# Side-chain replacements in a minibinder against a Bordetella SmtB homolog

The target was a Bordetella homolog of the transcriptional repressor SmtB, possibly a single domain of it. Its site was largely helical, combining aliphatic and aromatic side chains with charged ones.

Target sequence: MVENDIFKALADPTRRGIFERLAAGRMNASALREGLTISQSAMSQHLAVLRQAGLVREERQGRYVNYEVDPRGLFVMARWLAKYRAYWPERIDALKTLLKDMDP

Starting binder, a three-helix protein of 63 residues: SNFFDSEESKEVLELLKFIAKFLKKFGPSPEAREIGKDLENLLTKGSPEDIEFMIKPMIEELQ

A model of the two together, with the target as the first chain:
Amino acid sequence: MVENDIFKALADPTRRGIFERLAAGRMNASALREGLTISQSAMSQHLAVLRQAGLVREERQGRYVNYEVDPRGLFVMARWLAKYRAYWPERIDALKTLLKDMDP
Amino acid sequence: SNFFDSEESKEVLELLKFIAKFLKKFGPSPEAREIGKDLENLLTKGSPEDIEFMIKPMIEELQ
């Protein structure tokens, strides 16, 4: 359920772009809008969705509100993926390679 | 009849590609970054059959 909120929040390509920009550094909403063709109200809604999903948090800096990535949301995302990691072929291929190298 | 031809599957695949790259670069722990790297490798180097088998349970959980 919490994982579902995270993935729904990132299903929108615009929200993925906003999230990636915030990972590079904290920013206010006005700076985030630079280069995007969206209204102030649309940006506010995107940020609210990201915040409610636990991906973004607000940081007050005087009169301004900055946004930054919330590491708690990243840990939830990583833990969700980790339970499926045993099915990923890269680990299976690595094991097969190791076994092959043991008996030339 | 290809699993990856549906609009829903394509959207989920793009999302997982984003998440993989994001965690690889910005993961908050070495384990989180390794998970991103492993998922990125699956999604870029895996066969369509391998990708479908491995991510299908993830897609089903998200529904």

All structures and outcomes below were model predictions, untested by experiment. Each variant was made from the running best, initially the starting binder, and its replacements were carried forward only if it improved on that design.

## Variant 1

Against the target, the Leu23Pro/Glu31Arg/Leu39Ala/Leu62Asn variant was predicted to perform far worse than the running best. In the binder's first helix, Pro23 lost leucine's packing against target Met77 and Ala78, while Ala39 in the second no longer reached target Trp88. Asn62 exchanged target Trp80 for Lys8, and the pose shifted. Lost hydrophobic packing and a helix-disrupting proline probably both contributed.

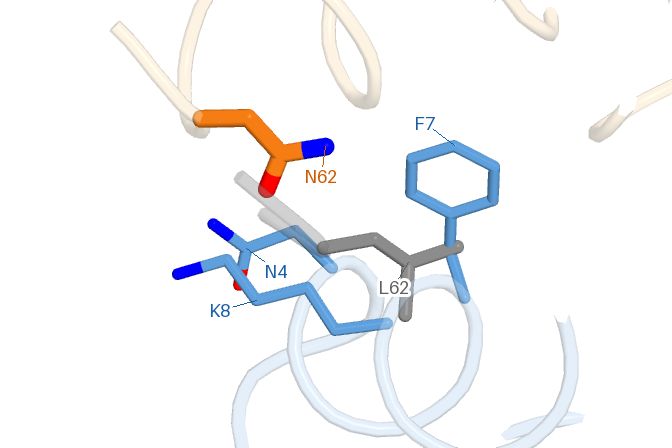
Leu62Asn near target Asn4, Phe7 and Lys8, with the old binder laid onto the new pose (old side chain gray, new orange, target blue). These views use one predicted model apiece and draw its polar contacts as dashes; the discussion ignores those that don't recur across predictions.

## Variant 2

With Phe26Tyr/Ile35Val/Asn41Ile/Glu61Asn swapped in, the binder was expected to bind much like the running best. The smaller Val35 kept target Leu81 and Ala82 but lost Ala78, Arg85 and Trp88. Asn61 retained a hydrogen bond to target Tyr84 while giving up Trp80 and the Lys83 salt bridge. New contacts, including binder Ile41 against target Lys96, may have compensated.

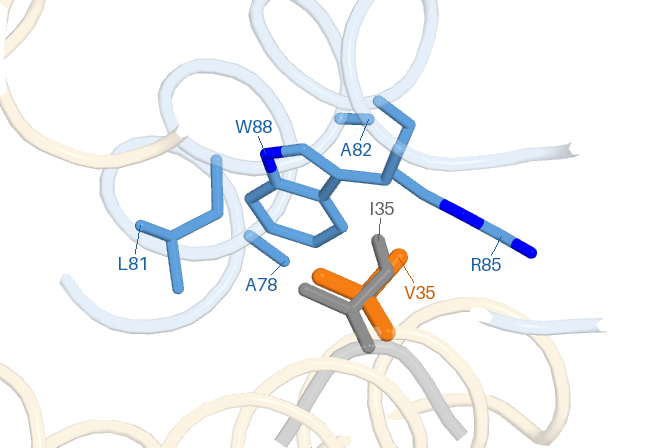
Ile35Val beside target Ala78, Leu81, Ala82, Arg85 and Trp88.

## Variant 3

The Ile35Leu/Leu42Phe/Phe53Ser mutant was predicted to bind more avidly and became the running best. In the binder's second helix, Leu35 rested on target Ala78, Ala82 and Trp88, and Phe42 added Tyr87 to leucine's contacts with Trp88 and Pro89. Ser53 still touched target Tyr87. Leucine's stronger helical preference or the added aromatic packing may have helped, but neither was isolated.

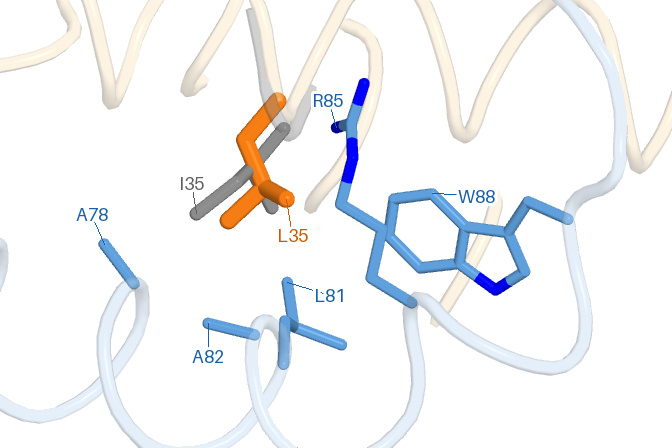
Ile35Leu beside target Ala78, Leu81, Ala82, Arg85 and Trp88.

## Variant 4

The Leu16Val/Phe18Ile/Phe42Ile/Leu62Phe form was modelled as gripping the target far less tightly. Binder Phe18 had spanned target Leu10, Arg16 and Phe19, whereas Ile18 reached only Arg16. Ile42 lost target Tyr87, and Phe62 lost a backbone hydrogen bond to target Asn4. Removing the broad ring at position 18 was a plausible cause.

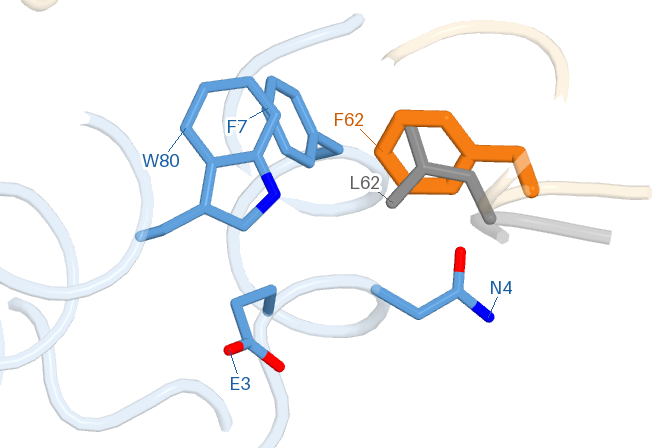
Leu62Phe beside target Glu3, Asn4, Phe7 and Trp80.

## Variant 5

The prediction was that Leu35Met/Glu61Met/Leu62Ala weakened binding. Met35 added target Leu81, but the end of the binder's third helix loosened. Met61 lacked glutamate's polar bonds to target Trp80, Tyr84 and Lys83, and Ala62 no longer reached Asn4 or Phe7. Losing both neighboring points of attachment probably outweighed the gain.

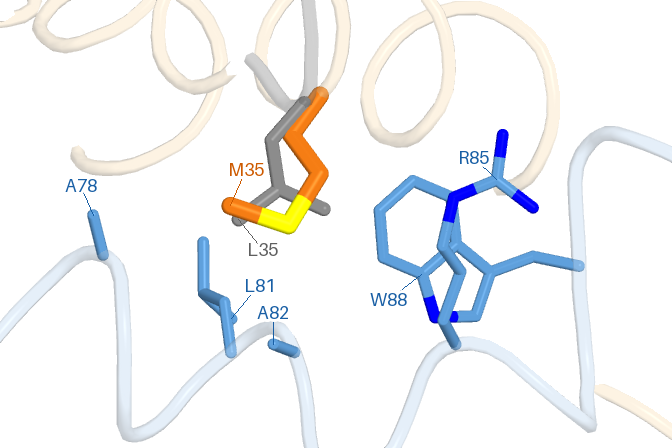
Leu35Met beside target Ala78, Leu81, Ala82, Arg85 and Trp88.

## Variant 6

With Phe26Glu/Leu35Ile/Glu61Asp adopted, the target was expected to be held about equally tightly. Glu26 still packed against target Ala23, and Ile35 traded Ala82 for Leu81. The shorter Asp61 kept only the hydrogen bond to target Tyr84. Together with variant 2, this suggested that glutamate's wider polar network was dispensable.

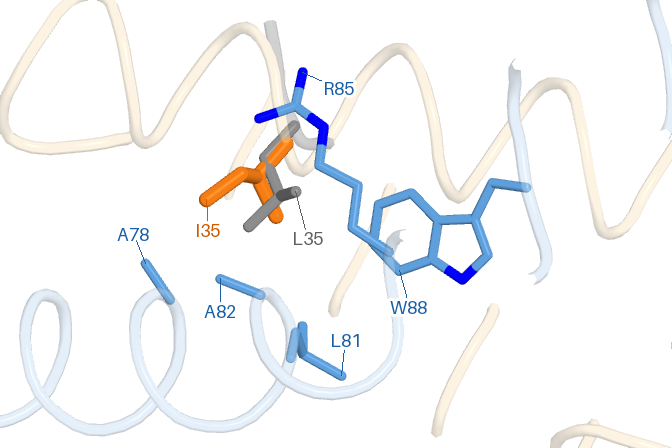
Leu35Ile beside target Ala78, Leu81, Ala82, Arg85 and Trp88.

## Variant 7

The Leu15Ile/Phe26Val/Pro28Val/Asp38Phe variant was predicted to perform far worse. Pro28, in the loop after the binder's first helix, had lain against target Leu74 and Phe75, whereas valine only grazed Leu74. Phe38 reached target Glu90 and Arg91 but could not reproduce aspartate's salt bridge to Arg85. Losing either the rigid proline or the charge pair could have been costly.

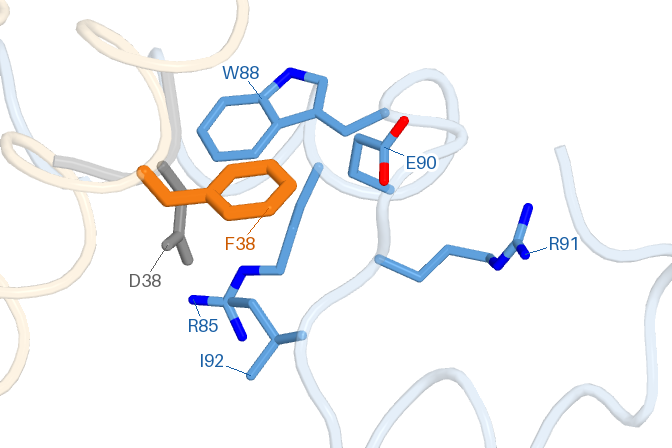
Asp38Phe among target Arg85, Trp88, Glu90 and Arg91.

## Variant 8

Introducing Leu15Ile/Phe26Tyr/Leu35Tyr/Met58Ile gave a weaker predicted binder. Ile15 added target Ala11 and Ile58 added Phe7. Tyr35, however, left target Ala78 and Ala82 for Leu95 and Leu98, keeping only Trp88. Its ring may have been too bulky for the space that leucine had filled.

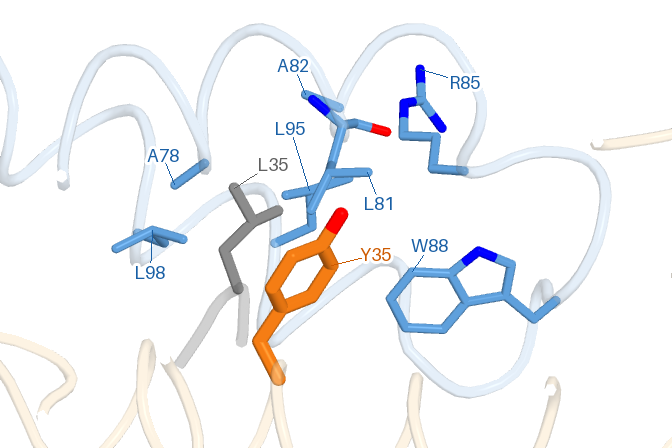
Leu35Tyr with target Ala78, Ala82, Trp88, Leu95 and Leu98.

## Variant 9

The Phe18Met/Phe22Leu/Phe26Met/Leu39Glu mutant was expected to bind far less avidly. It could not be placed reliably on the target, so its contacts were unknown. The first helix had lost the rings covering target Leu10, Phe19 and Ala23, and a charge had replaced the leucine facing target Leu81 and Trp88. Either change might have undermined the interface.

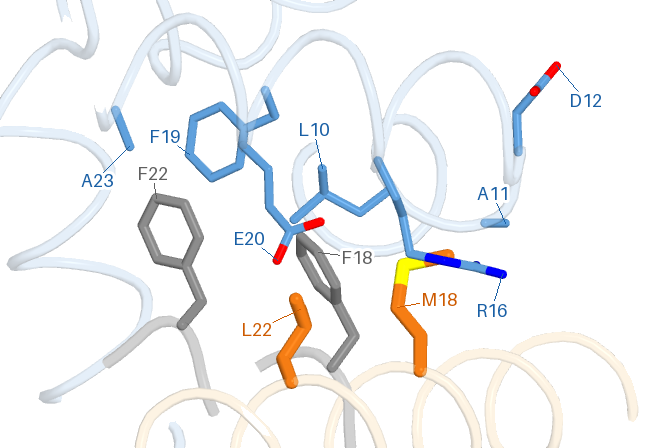
Phe22Leu and Phe18Met near target Leu10, Arg16, Phe19 and Ala23, with the variant laid onto the earlier pose.

## Variant 10

The Leu15Ile/Phe22His/Glu34Asp/Phe42Gly form gripped about as tightly as the running best in the model. His22 kept target Phe19 and exchanged Ala23 and Leu74 for Glu20, which also paired with binder Lys21. Asp34 lost the salt bridge to target Arg91, and Gly42 made no lasting contact. Unless gains along the first helix masked these losses, positions 34 and 42 contributed little.

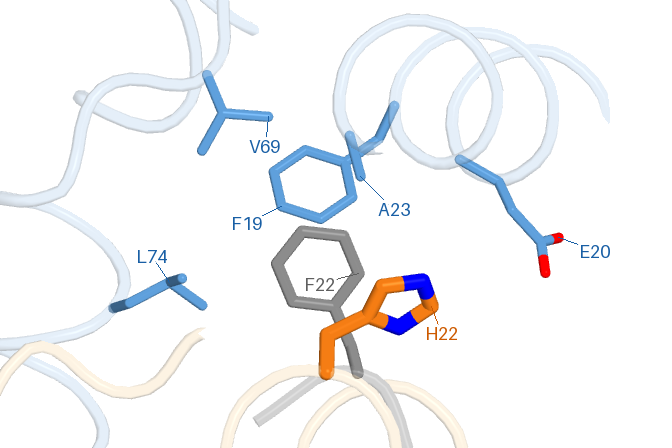
Phe22His beside target Phe19, Glu20, Ala23 and Leu74.

## Variant 11

According to the model, Ser53Tyr/Met54Arg/Met58Trp/Glu61Leu greatly weakened binding. Binder Met54 had lain among target Tyr84, Tyr87 and Trp88, whereas Arg54 kept only Trp88, hydrogen-bonding to its backbone. Trp58 added target Phe7 and Leu81, yet Leu61 made only glancing contacts, and binder Leu35 and Asp38 lost Trp88. Added charge and bulk may have disturbed the fit against these aromatic residues.

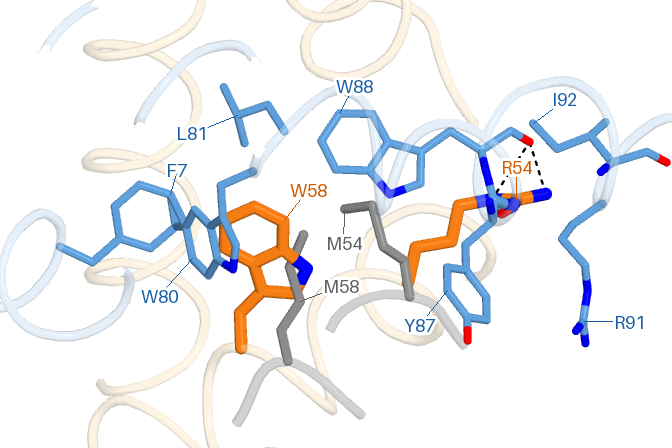
Met54Arg and Met58Trp among target Phe7, Trp80, Leu81, Tyr87 and Trp88.

## Variant 12

With Leu23Phe/Glu34Lys/Gln63Phe in place, the predicted hold on the target was essentially unchanged. Phe23 preserved packing against target Met77 and Ala78, so a larger hydrophobic residue apparently fitted. The binder's terminal Phe63 reached target Phe7. Lys34 forfeited the bridge to target Arg91, again suggesting that this pair was dispensable.

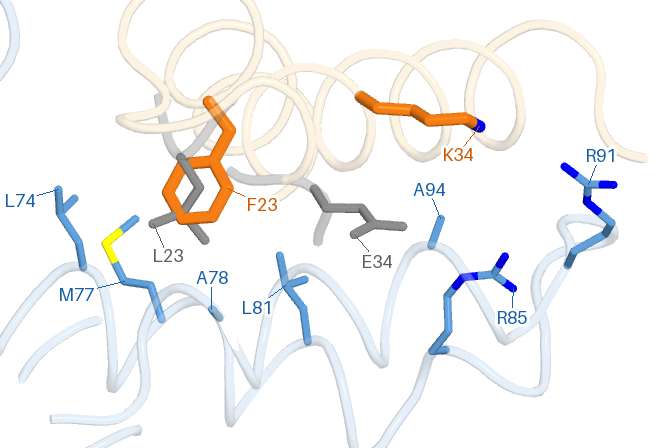
Leu23Phe and Glu34Lys with target Met77, Ala78 and Arg91.

## Variant 13

The Phe26Tyr/Pro57Ala/Glu61Leu variant was predicted to perform better and became the running best. Tyr26 and Ala57 kept their respective contacts with target Ala23 and Tyr84. Binder Glu61 had sat near the like-charged target Glu3; leucine instead packed against Met1, Glu3, Asn4, Phe7 and Trp80, with a backbone hydrogen bond to Asn4. Since Leu61 had scarcely engaged in variant 11, its benefit probably depended on context, perhaps on removing proline from the third helix.

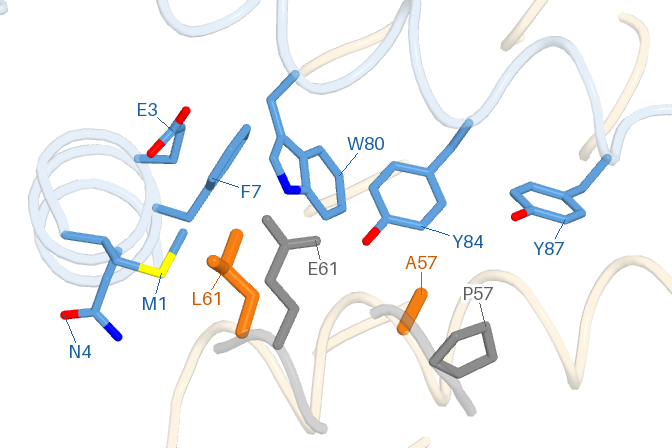
Glu61Leu and Pro57Ala with target Glu3, Asn4, Phe7, Trp80 and Tyr84.

## Variant 14

Swapping in Ser1Pro/Phe22Met/Phe42Leu/Ser53Phe produced a stronger predicted binder, which became the running best. Ser53 had by then lost contact, and the restored phenylalanine packed against target Tyr84 and Tyr87. Met22 lay on target Phe19 and Glu20, while binder Lys21 paired with Glu20 and binder Leu23 gained Leu74 and Ala78. Leu42 kept target Trp88, and Pro1 stayed clear of the interface. Aromatic packing and a resettled first helix were both plausible contributors.

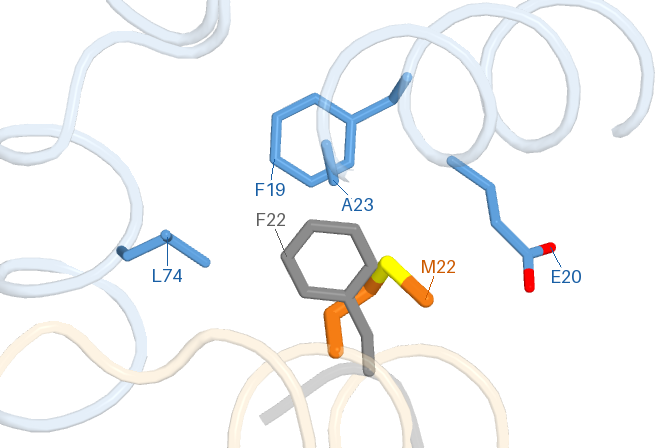
Phe22Met beside target Phe19, Glu20, Ala23 and Leu74.

## Variant 15

The Leu35Met/Asn41Arg/Leu62Tyr mutant was expected to bind about as avidly as the running best. Met35 exchanged target Ala78 for Trp88, Arg41 packed against target Glu90, and Tyr62 added a hydrogen bond to the backbone of target Phe7. The contacts did not explain the lack of gain, although methionine's acceptance suggested that variant 5 had suffered at positions 61 and 62.

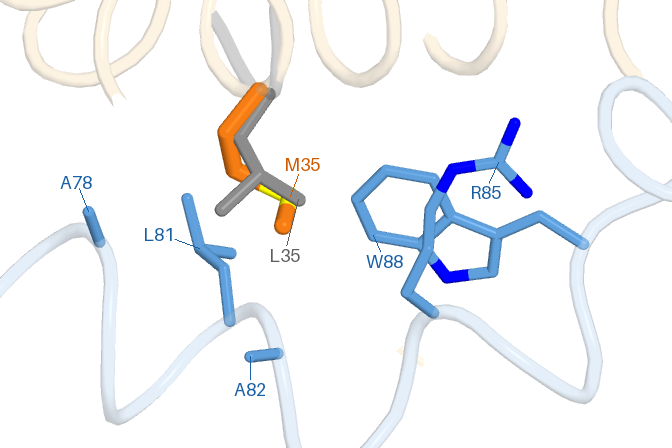
Leu35Met beside target Ala78, Leu81, Ala82, Arg85 and Trp88.

## Variant 16

The Leu23Glu/Leu35Asp/Phe53Val form had a far looser predicted grip. Glu23 lost target Leu74, Met77 and Ala78, and Val53 only brushed Tyr84. Asp35 formed a salt bridge with target Arg85 but abandoned Ala78, Leu81 and Ala82. Carboxylates are costly to strip of water, and the new charge pair apparently could not replace the hydrophobic packing.

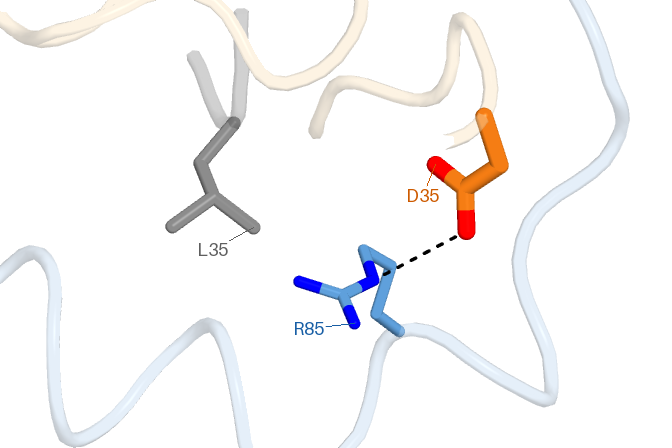
Leu35Asp near target Arg85, with the old binder laid onto the new pose.

## Variant 17

The model indicated that Leu35Val/Glu40Tyr/Asn41Ile/Ile55Val left binding about the same. Val35 retained only target Leu81, while Ile41 reached target Ile92 and Leu95. Binder positions 40 and 55 remained outside the interface. As in variant 2, added packing from Ile41 may have offset the smaller valine.

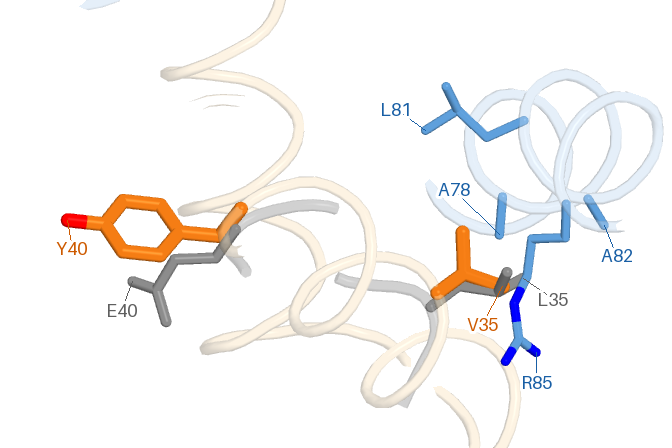
Leu35Val and Glu40Tyr with target Ala78, Leu81, Ala82 and Arg85.

## Variant 18

With Leu16Phe/Leu23Asn/Leu42Met/Leu62Val adopted, the target was predicted to be held far more weakly. Asn23 left target Leu74, Met77 and Ala78 for Leu81. Phe16 added target Phe7, Met42 moved from Trp88 to Ile92 and Leu95, and Val62 traded Lys8 for Trp80. The pose shifted and binder Asp38 lost its bridge to target Arg85. A polar residue at position 23 again seemed poorly suited to its hydrophobic surroundings.

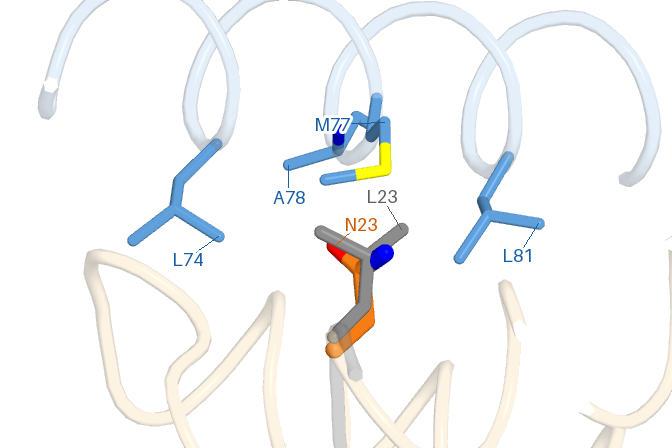
Leu23Asn beside target Leu74, Met77, Ala78 and Leu81.

## What the target wanted from a binder

Variant 14 was the best design overall, predicted to bind far better than the start and with a confidently modelled interface. Its net replacements were Ser1Pro/Phe22Met/Phe26Tyr/Ile35Leu/Pro57Ala/Glu61Leu.

Final sequence: PNFFDSEESKEVLELLKFIAKMLKKYGPSPEARELGKDLENLLTKGSPEDIEFMIKAMIELLQ

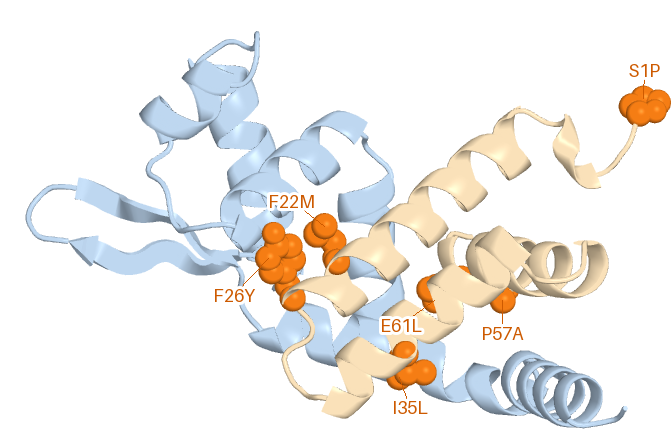
The final complex, with the target pale blue, the binder pale orange and side chains differing from the start as orange spheres.

Because replacements always came in groups, preferences at single positions remained inferences. The predictions favored hydrophobic coverage from all three helices. In the first, binder Phe18 covered target Leu10 and Phe19, and position 23 suited leucine or phenylalanine against Met77 and Ala78, with the binder's loop residue Pro28 on Leu74 and Phe75. In the second, they favored a medium-sized nonpolar residue at 35 and leucine at 39 around target Leu81, with binder Asp38 paired to Arg85. In the third, binder Phe53, Met54, Ala57, Met58, Leu61 and Leu62 lined the target's aromatic Phe7, Trp80, Tyr84, Tyr87 and Trp88.

Binder positions 22, 26, 34 and 42 were more permissive. The predictions argued against proline or polar residues at 23, tyrosine or aspartate at 35, charge at 39 or 54, and trimming Phe18, Leu39 or Leu62.